How does a small helical protein cover a greasy patch when the patch is rimmed by charged side chains and exposed backbone that also need partners? That is the problem posed by this site on the ACT-like domain of the biosynthetic L-threonine dehydratase IlvA from Halalkalibacterium halodurans.

Target sequence: HYFIIQFPQRAGALKEFILDVLGPDDDITRFEYTKKNNKSNGPVLIGIELKCDEDYHRLMDRLNKKGFEYREINK

Starting minibinder, 89 residues: SPNVNPPRDVRQIKRDLRRAPEIFVDIRKAVNQGDDKKTDQALFDLLMTKIKVHDIIAKIAGFGEYRKELRELKNESKEIWEEAKRIKQ

Computed backbone of the complex, before any changes:
Amino acid sequence: HYFIIQFPQRAGALKEFILDVLGPDDDITRFEYTKKNNKSNGPVLIGIELKCDEDYHRLMDRLNKKGFEYREINK
Amino acid sequence: SPNVNPPRDVRQIKRDLRRAPEIFVDIRKAVNQGDDKKTDQALFDLLMTKIKVHDIIAKIAGFGEYRKELRELKNESKEIWEEAKRIKQ
Repeated sequence: HYFIIQFPQRAGALKEFILDVLGPDDDITRFEYTKKNNKSNGPVLIGIELKCDEDYHRLMDRLNKKGFEYREINK
Repeated sequence: SPNVNPPRDVRQIKRDLRRAPEIFVDIRKAVNQGDDKKTDQALFDLLMTKIKVHDIIAKIAGFGEYRKELRELKNESKEIWEEAKRIKQ
């Protein structure tokens, strides 16, 4: 699964994503800022391998609960 | 593939993994200091290291004589990343 996720323009956004959104069996396989700039925020292309369909739904629930704006690409 | 050299690629994996524990120490220090900017930077550095190591392993996975060593290296990388994910505020 690939997502474009809008990271907030604040320190701690990556920490929040890793600790609060990413599940224990979710494996990040790609992580790329889609606009080349010197800032550590903005749209991010994230590839995530998921163990099962239930982990996919749980990831979506956490993304929604934390208020991350996202769009899935490879569906 | 002309870009595949298992002995060299294994050395690169080991070099990258030697750096991973140092980055993990930086993560825990930044978290303990409450420095979200440094925490994000150290987490990003460790994430890129993990992705790079796993990509190199996938590139040379077909060389059976390295299978056991690659499995051990992948497990080491996974354990470092899993330990970093257990940091909490």

All structures and effects on binding are computed, not measured.

At the start, the binder's helix 2 lays L43, F44, L47 and M48 across a surface that includes target I18, I28, F31 and Y33. Binder D40 hydrogen-bonds to the target backbone from G12 to K15, while binder D36, K50 and D55 form salt bridges with target K15, D27 and R30, respectively. Each round changes the binder and is compared with the baseline, the best design so far.

Round 1. What does W81→L do on helix 3?

Prediction: Predicted binding is stronger, and L81 enters the baseline. The tryptophan rests against target I18, whereas the leucine meets target L22. Both are hydrophobic, so the smaller aliphatic side chain may simply fit this edge of the patch better than a broad, rigid ring.

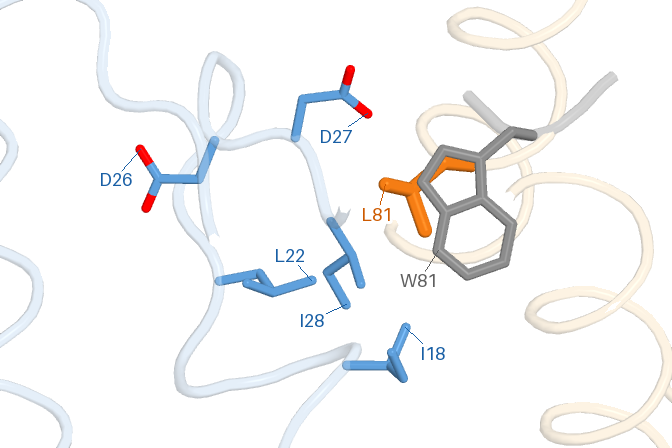
W81→L, with the old side chain in gray, the new one in orange, and target I18, L22, D26, D27 and I28 in blue. Each close-up shows one of several predicted models, with close polar atoms joined by dashes; only those that persist from model to model count as bonds in the text.

Round 2. How do K78→R and A84→L fare together on helix 3?

Prediction: The pair is predicted to bind far worse and is dropped. Binder K78 lies against target D27, but the arginine finds no lasting partner. Leucine at 84 only grazes target I18 and L19, as alanine does, apparently adding bulk without useful packing. Binder K88 gains a hydrogen bond to the target L19 backbone. Either change could cause the loss.

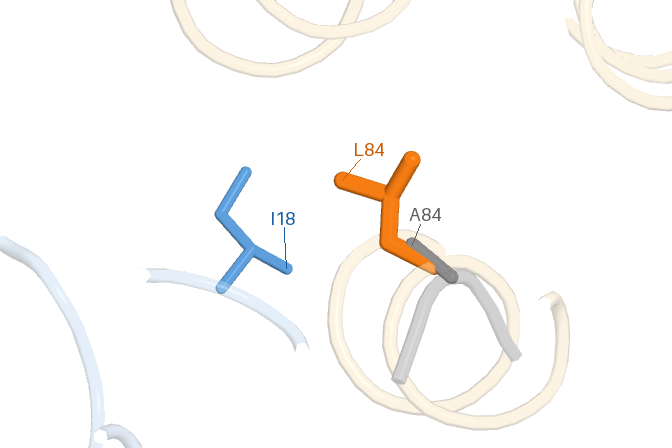
A84→L beside target I18.

Round 3. What follows from I51→T on helix 2?

Prediction: Predicted binding is about the same, so the baseline keeps I51. Isoleucine covers target I28 through F31, while threonine touches R30 and hydrogen-bonds to the F31 backbone. Binder L47 and K50 gain packing, and binder M48 leaves target F31. The gains and losses may cancel.

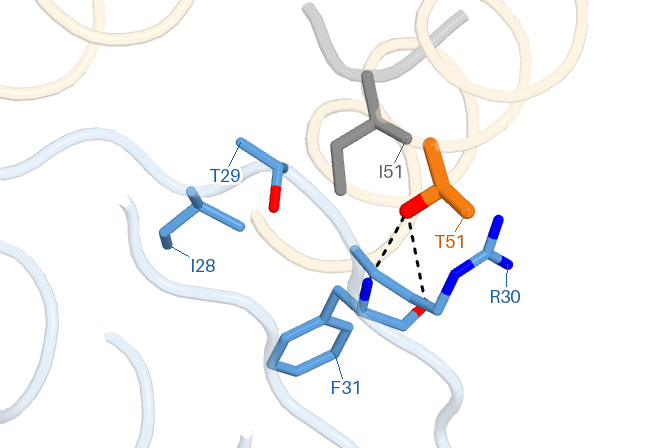
I51→T with target I28, T29, R30 and F31.

Round 4. What is the effect of K52→A on helix 2?

Prediction: The predicted effect is negative, and K52 stays. Neither lysine nor alanine keeps in touch with the target, and helix 3 actually gains contacts, so the interface does not explain this result.

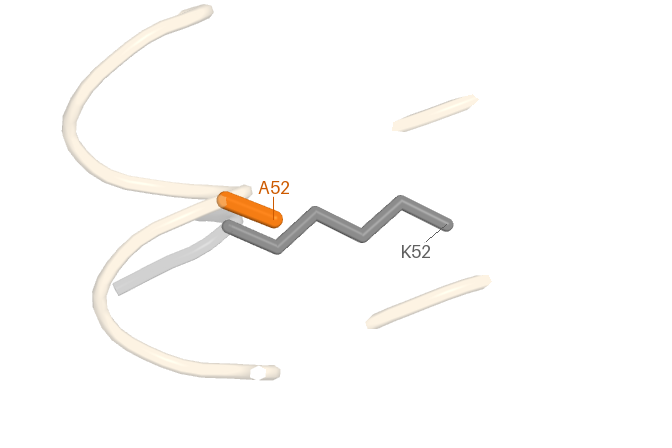
K52→A, with no target residue near enough to draw.

Round 5. What happens with E82→K and K88→A on helix 3?

Prediction: Together they are predicted to boost binding, and both join the baseline. Alanine at 88 settles against target L19, which the lysine only brushes. Position 82 stays at the fringe near target P24, now also near D25, where a positive charge plausibly suits the acidic loop better. Elsewhere, binder L47 reaches target L14 and I18, and binder K74 pairs with target E49. Neither change can take the credit alone.

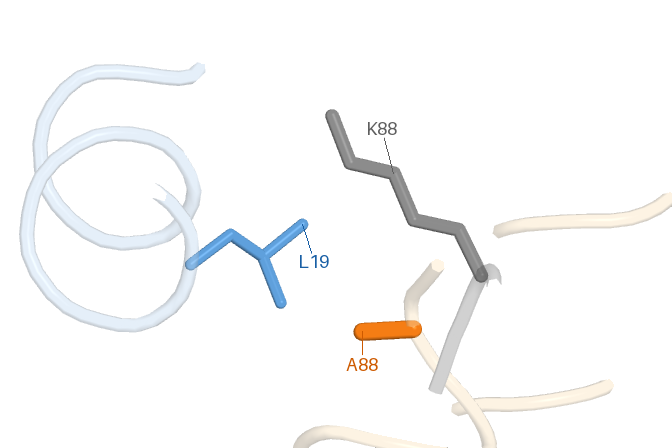
K88→A near target L19, with the old binder laid onto the new pose.

Round 6. How does T39→Q fare on helix 2?

Prediction: The predicted effect is neutral, and T39 remains. Both side chains lie against target K15, and glutamine adds a hydrogen bond to it. However, binder D36 loses its salt bridge to that same lysine, and binder D55 its bridge to target R30, which suggests an exchange of polar contacts with no net gain.

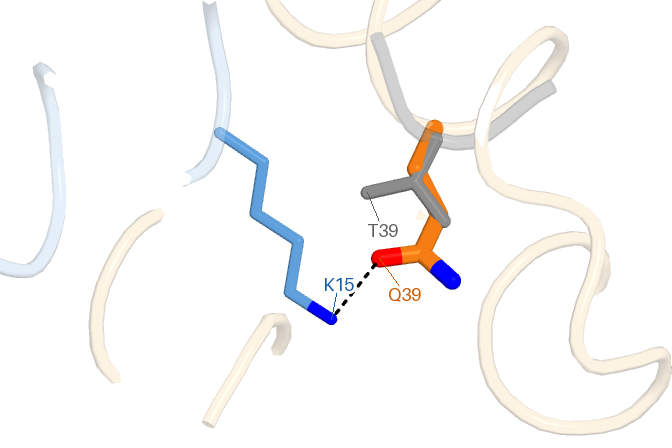
T39→Q beside target K15.

Round 7. What does I51→F do?

Prediction: The variant is predicted to bind about equally well and is not kept. The ring lies on target R30 and E32, where isoleucine meets T29 and R30. Binder K50 and K78 gain hydrogen bonds to the target backbone, but binder L43, M48 and D55 lose contacts. Extra bulk seems only to rearrange the interface.

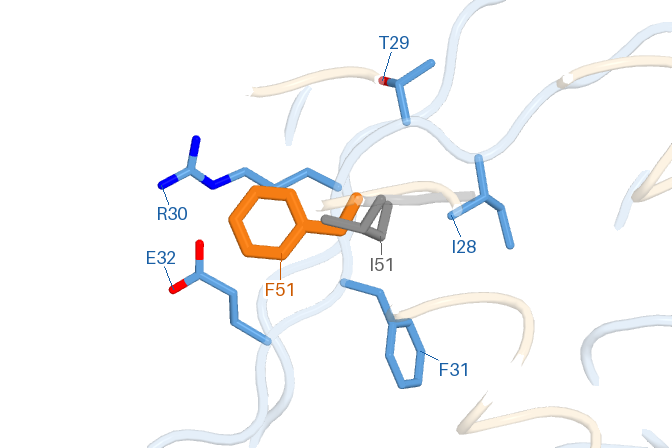
I51→F along target I28 through E32.

Round 8. What follows from L47→V, in the middle of the helix 2 contact face?

Prediction: Predicted binding hardly moves, and L47 stays. Leucine spans target L14, I18, I28 and F31, while the shorter valine retains I28 and F31. Those strand contacts may be enough, or new packing of binder K85 and Q89 against target L19 may compensate.

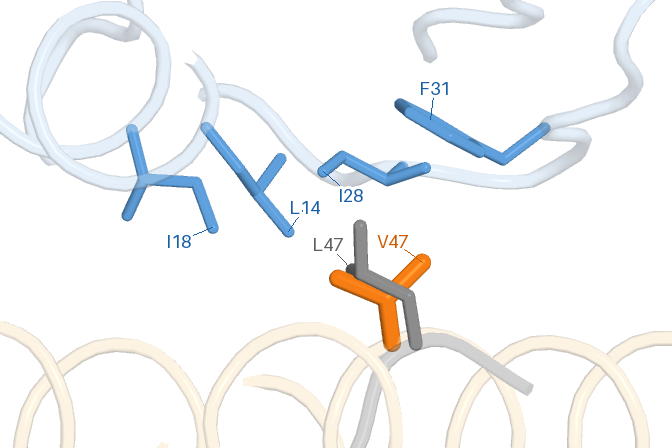
L47→V among target L14, I18, I28 and F31.

Round 9. What happens with D36→Y on helix 2 and Q89→F at the binder's C-terminus?

Prediction: The pair is predicted to leave binding much as it is, and neither is kept. Tyrosine gives up the salt bridge to target K15 and instead leans on A11 and K15. Phenylalanine covers target K15 and L19, where glutamine only skims L19. This added packing at the rim may be offset by the contacts that binder L43, L47 and D55 lose.

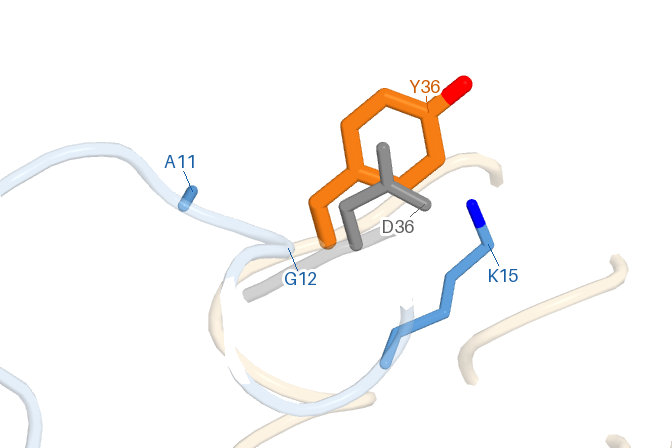
D36→Y with target A11, G12 and K15.

Round 10. What does D36→Y do alone?

Prediction: Again the predicted effect is neutral, so D36 remains. Aspartate touches target A11 and G12 and pairs with K15, whereas this tyrosine touches only A11. The salt bridge therefore looks dispensable, perhaps because water competes for it, and Q89→F appears to add little in round 9.

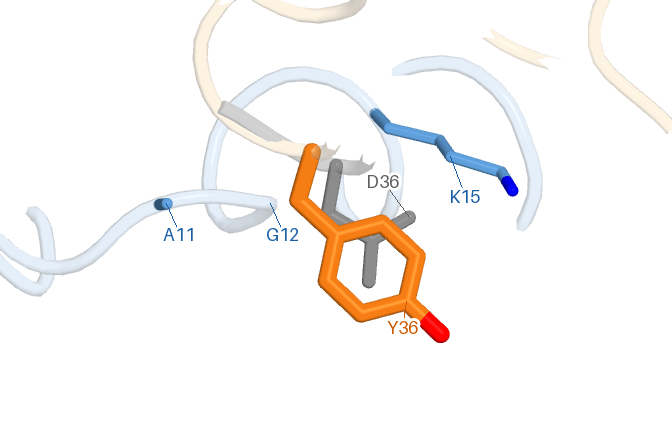
D36→Y beside target A11, G12 and K15.

Round 11. How does K85→R fare on helix 3?

Prediction: Predicted binding is essentially unchanged, and K85 stays. Both residues rest on target I18 and donate hydrogen bonds to the target backbone, lysine at L22 and G23, arginine at I18 and L22. Either long chain with a positive tip seems able to do this job.

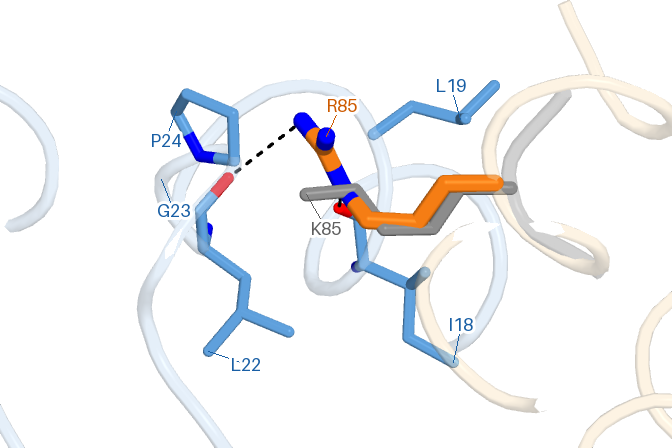
K85→R with target I18, L19, L22, G23 and P24.

Round 12. What does I51→T do in the present baseline?

Prediction: This time it is predicted to bind better, and T51 is carried forward. Threonine gives up target T29, keeps R30 and hydrogen-bonds to the F31 backbone. Binder K50 and K78 gain hydrogen bonds to the backbone of target I28 and D25, respectively, though some other contacts go. A small hydroxyl side chain plausibly suits an exposed strand edge. Yet the same bond to F31 brings no gain in round 3, before binder K82 and A88 are present, so the benefit appears to depend on context.

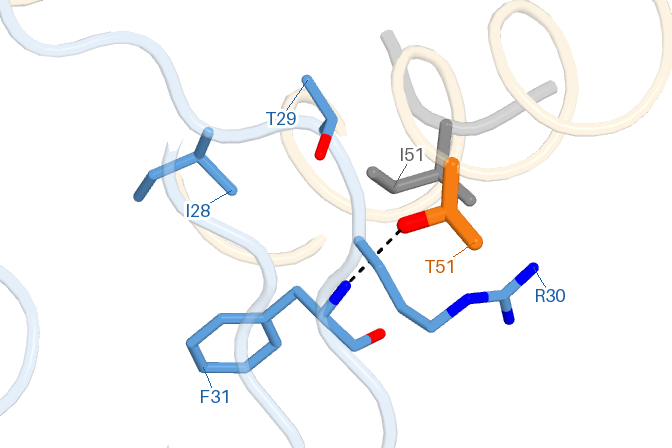
I51→T against target I28, T29, R30 and F31.

Round 13. What is the effect of K50→L on helix 2?

Prediction: Predicted binding is slightly weaker, and K50 is retained. Lysine forms a salt bridge with target D27 and both touches I28 and hydrogen-bonds to its backbone. Leucine's side chain can make neither polar bond and holds no stable contact. The small cost suggests that these interactions help without being essential.

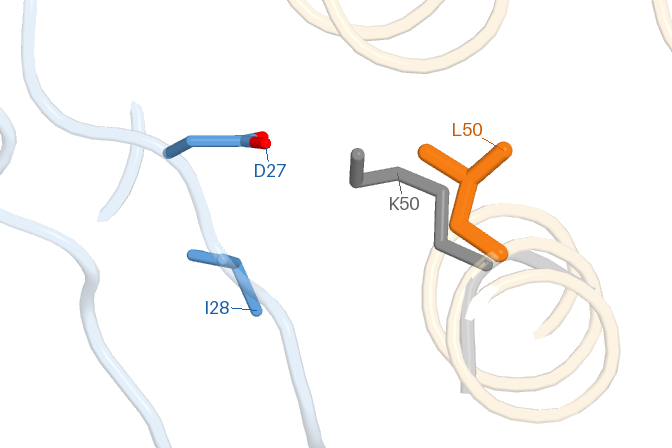
K50→L near target D27 and I28.

Round 14. How do L47→W and K85→Y fare together?

Prediction: They are predicted to diminish binding greatly, and both are dropped. Tryptophan keeps leucine's contacts with target L14, I28 and F31 and adds F17, I18 and L22. Tyrosine stays on target I18 but loses lysine's hydrogen bonds to the L22 and G23 backbone, and binder K50 lets go of target I28. The large ring may wedge the surfaces apart, or the lost hydrogen bonds may matter more, but this pair cannot separate the causes.

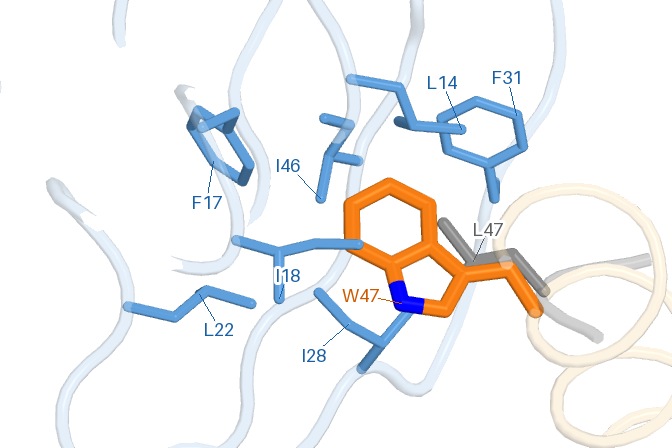
L47→W among target L14, F17, I18, L22, I28, F31 and I46.

Round 15. What follows from L43→R on helix 2?

Prediction: The predicted effect is strongly negative, and L43 stays. Leucine sits against target L14 and K15. With arginine, the binder cannot be placed reliably, so its new contacts are unknown. A likely reason is the cost of burying a positive charge at the hydrophobic patch, next to the target's own K15.

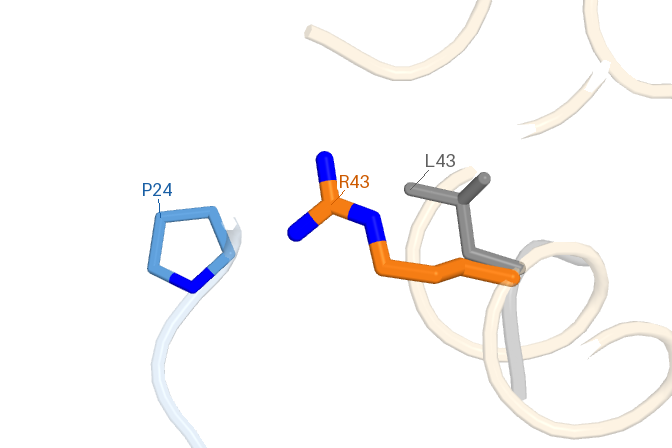
L43→R with target P24, the old binder laid onto the new pose.

Round 16. What happens with T51→F and K82→Y?

Prediction: This variant is predicted to bind worse, so the baseline stands. Phenylalanine lies on target R30 and E32 but cannot make threonine's bond to the F31 backbone. Tyrosine trades a salt bridge with target D25 for packing and backbone hydrogen bonds along the P24 to D26 loop. Binder D55 and K78 also lose contacts. Rounds 7 and 12 suggest that giving up threonine contributes, while tyrosine's share is uncertain.

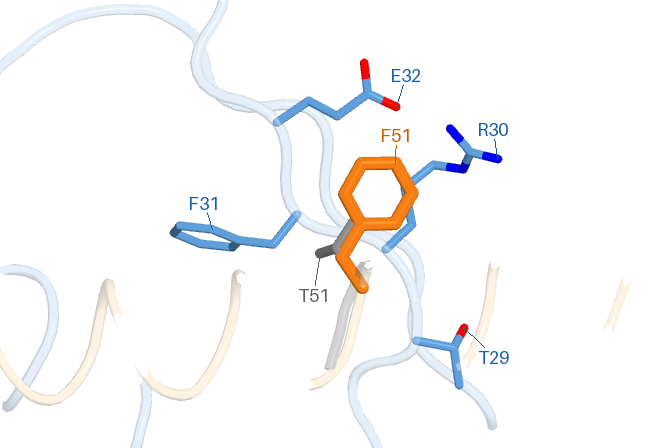
T51→F with target T29, R30, F31 and E32.

The best design overall is that of round 12, which carries W81→L, E82→K, K88→A and I51→T. It is predicted to bind far better than the start, and its interface is modelled with confidence.

Final sequence: SPNVNPPRDVRQIKRDLRRAPEIFVDIRKAVNQGDDKKTDQALFDLLMTKTKVHDIIAKIAGFGEYRKELRELKNESKEILKEAKRIAQ

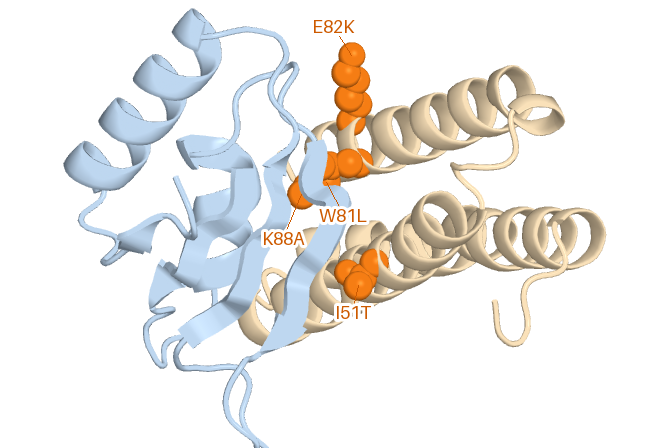
The whole final complex, with the target in pale blue, the binder in pale orange, and side chains that differ from the start as orange spheres.

For this target, the predictions favor a hydrophobic core of moderate bulk. Binder L43, L47 and L81 cover target L14, I18, I28 and F31, with binder F44 on target F31 and Y33. Leucine is preferred to tryptophan at 81, and valine is tolerated at 47.

Around that core, they favor polar side chains that meet the target's backbone and charges: threonine at binder position 51, at least alongside K82 and A88, lysine at 50, and lysine or arginine at 85. Binder K74, K78 and K82 face the acidic target residues E49, D27 and D25, and the small binder A88 fits against target L19, although K82 and A88 are supported only as a pair. Binder D40 holds the backbone at the start of the target's helix but, like F44, is never varied. Binder positions 36, 39 and 89 accept the larger side chains tried without gaining from them.

The predictions argue against arginine at binder position 43 and against replacing K52 with alanine or, more mildly, K50 with leucine. They also disfavor the bulkier pairs tried at 47 and 85, at 78 and 84, and at 51 and 82, even where the new side chains touch more of the target.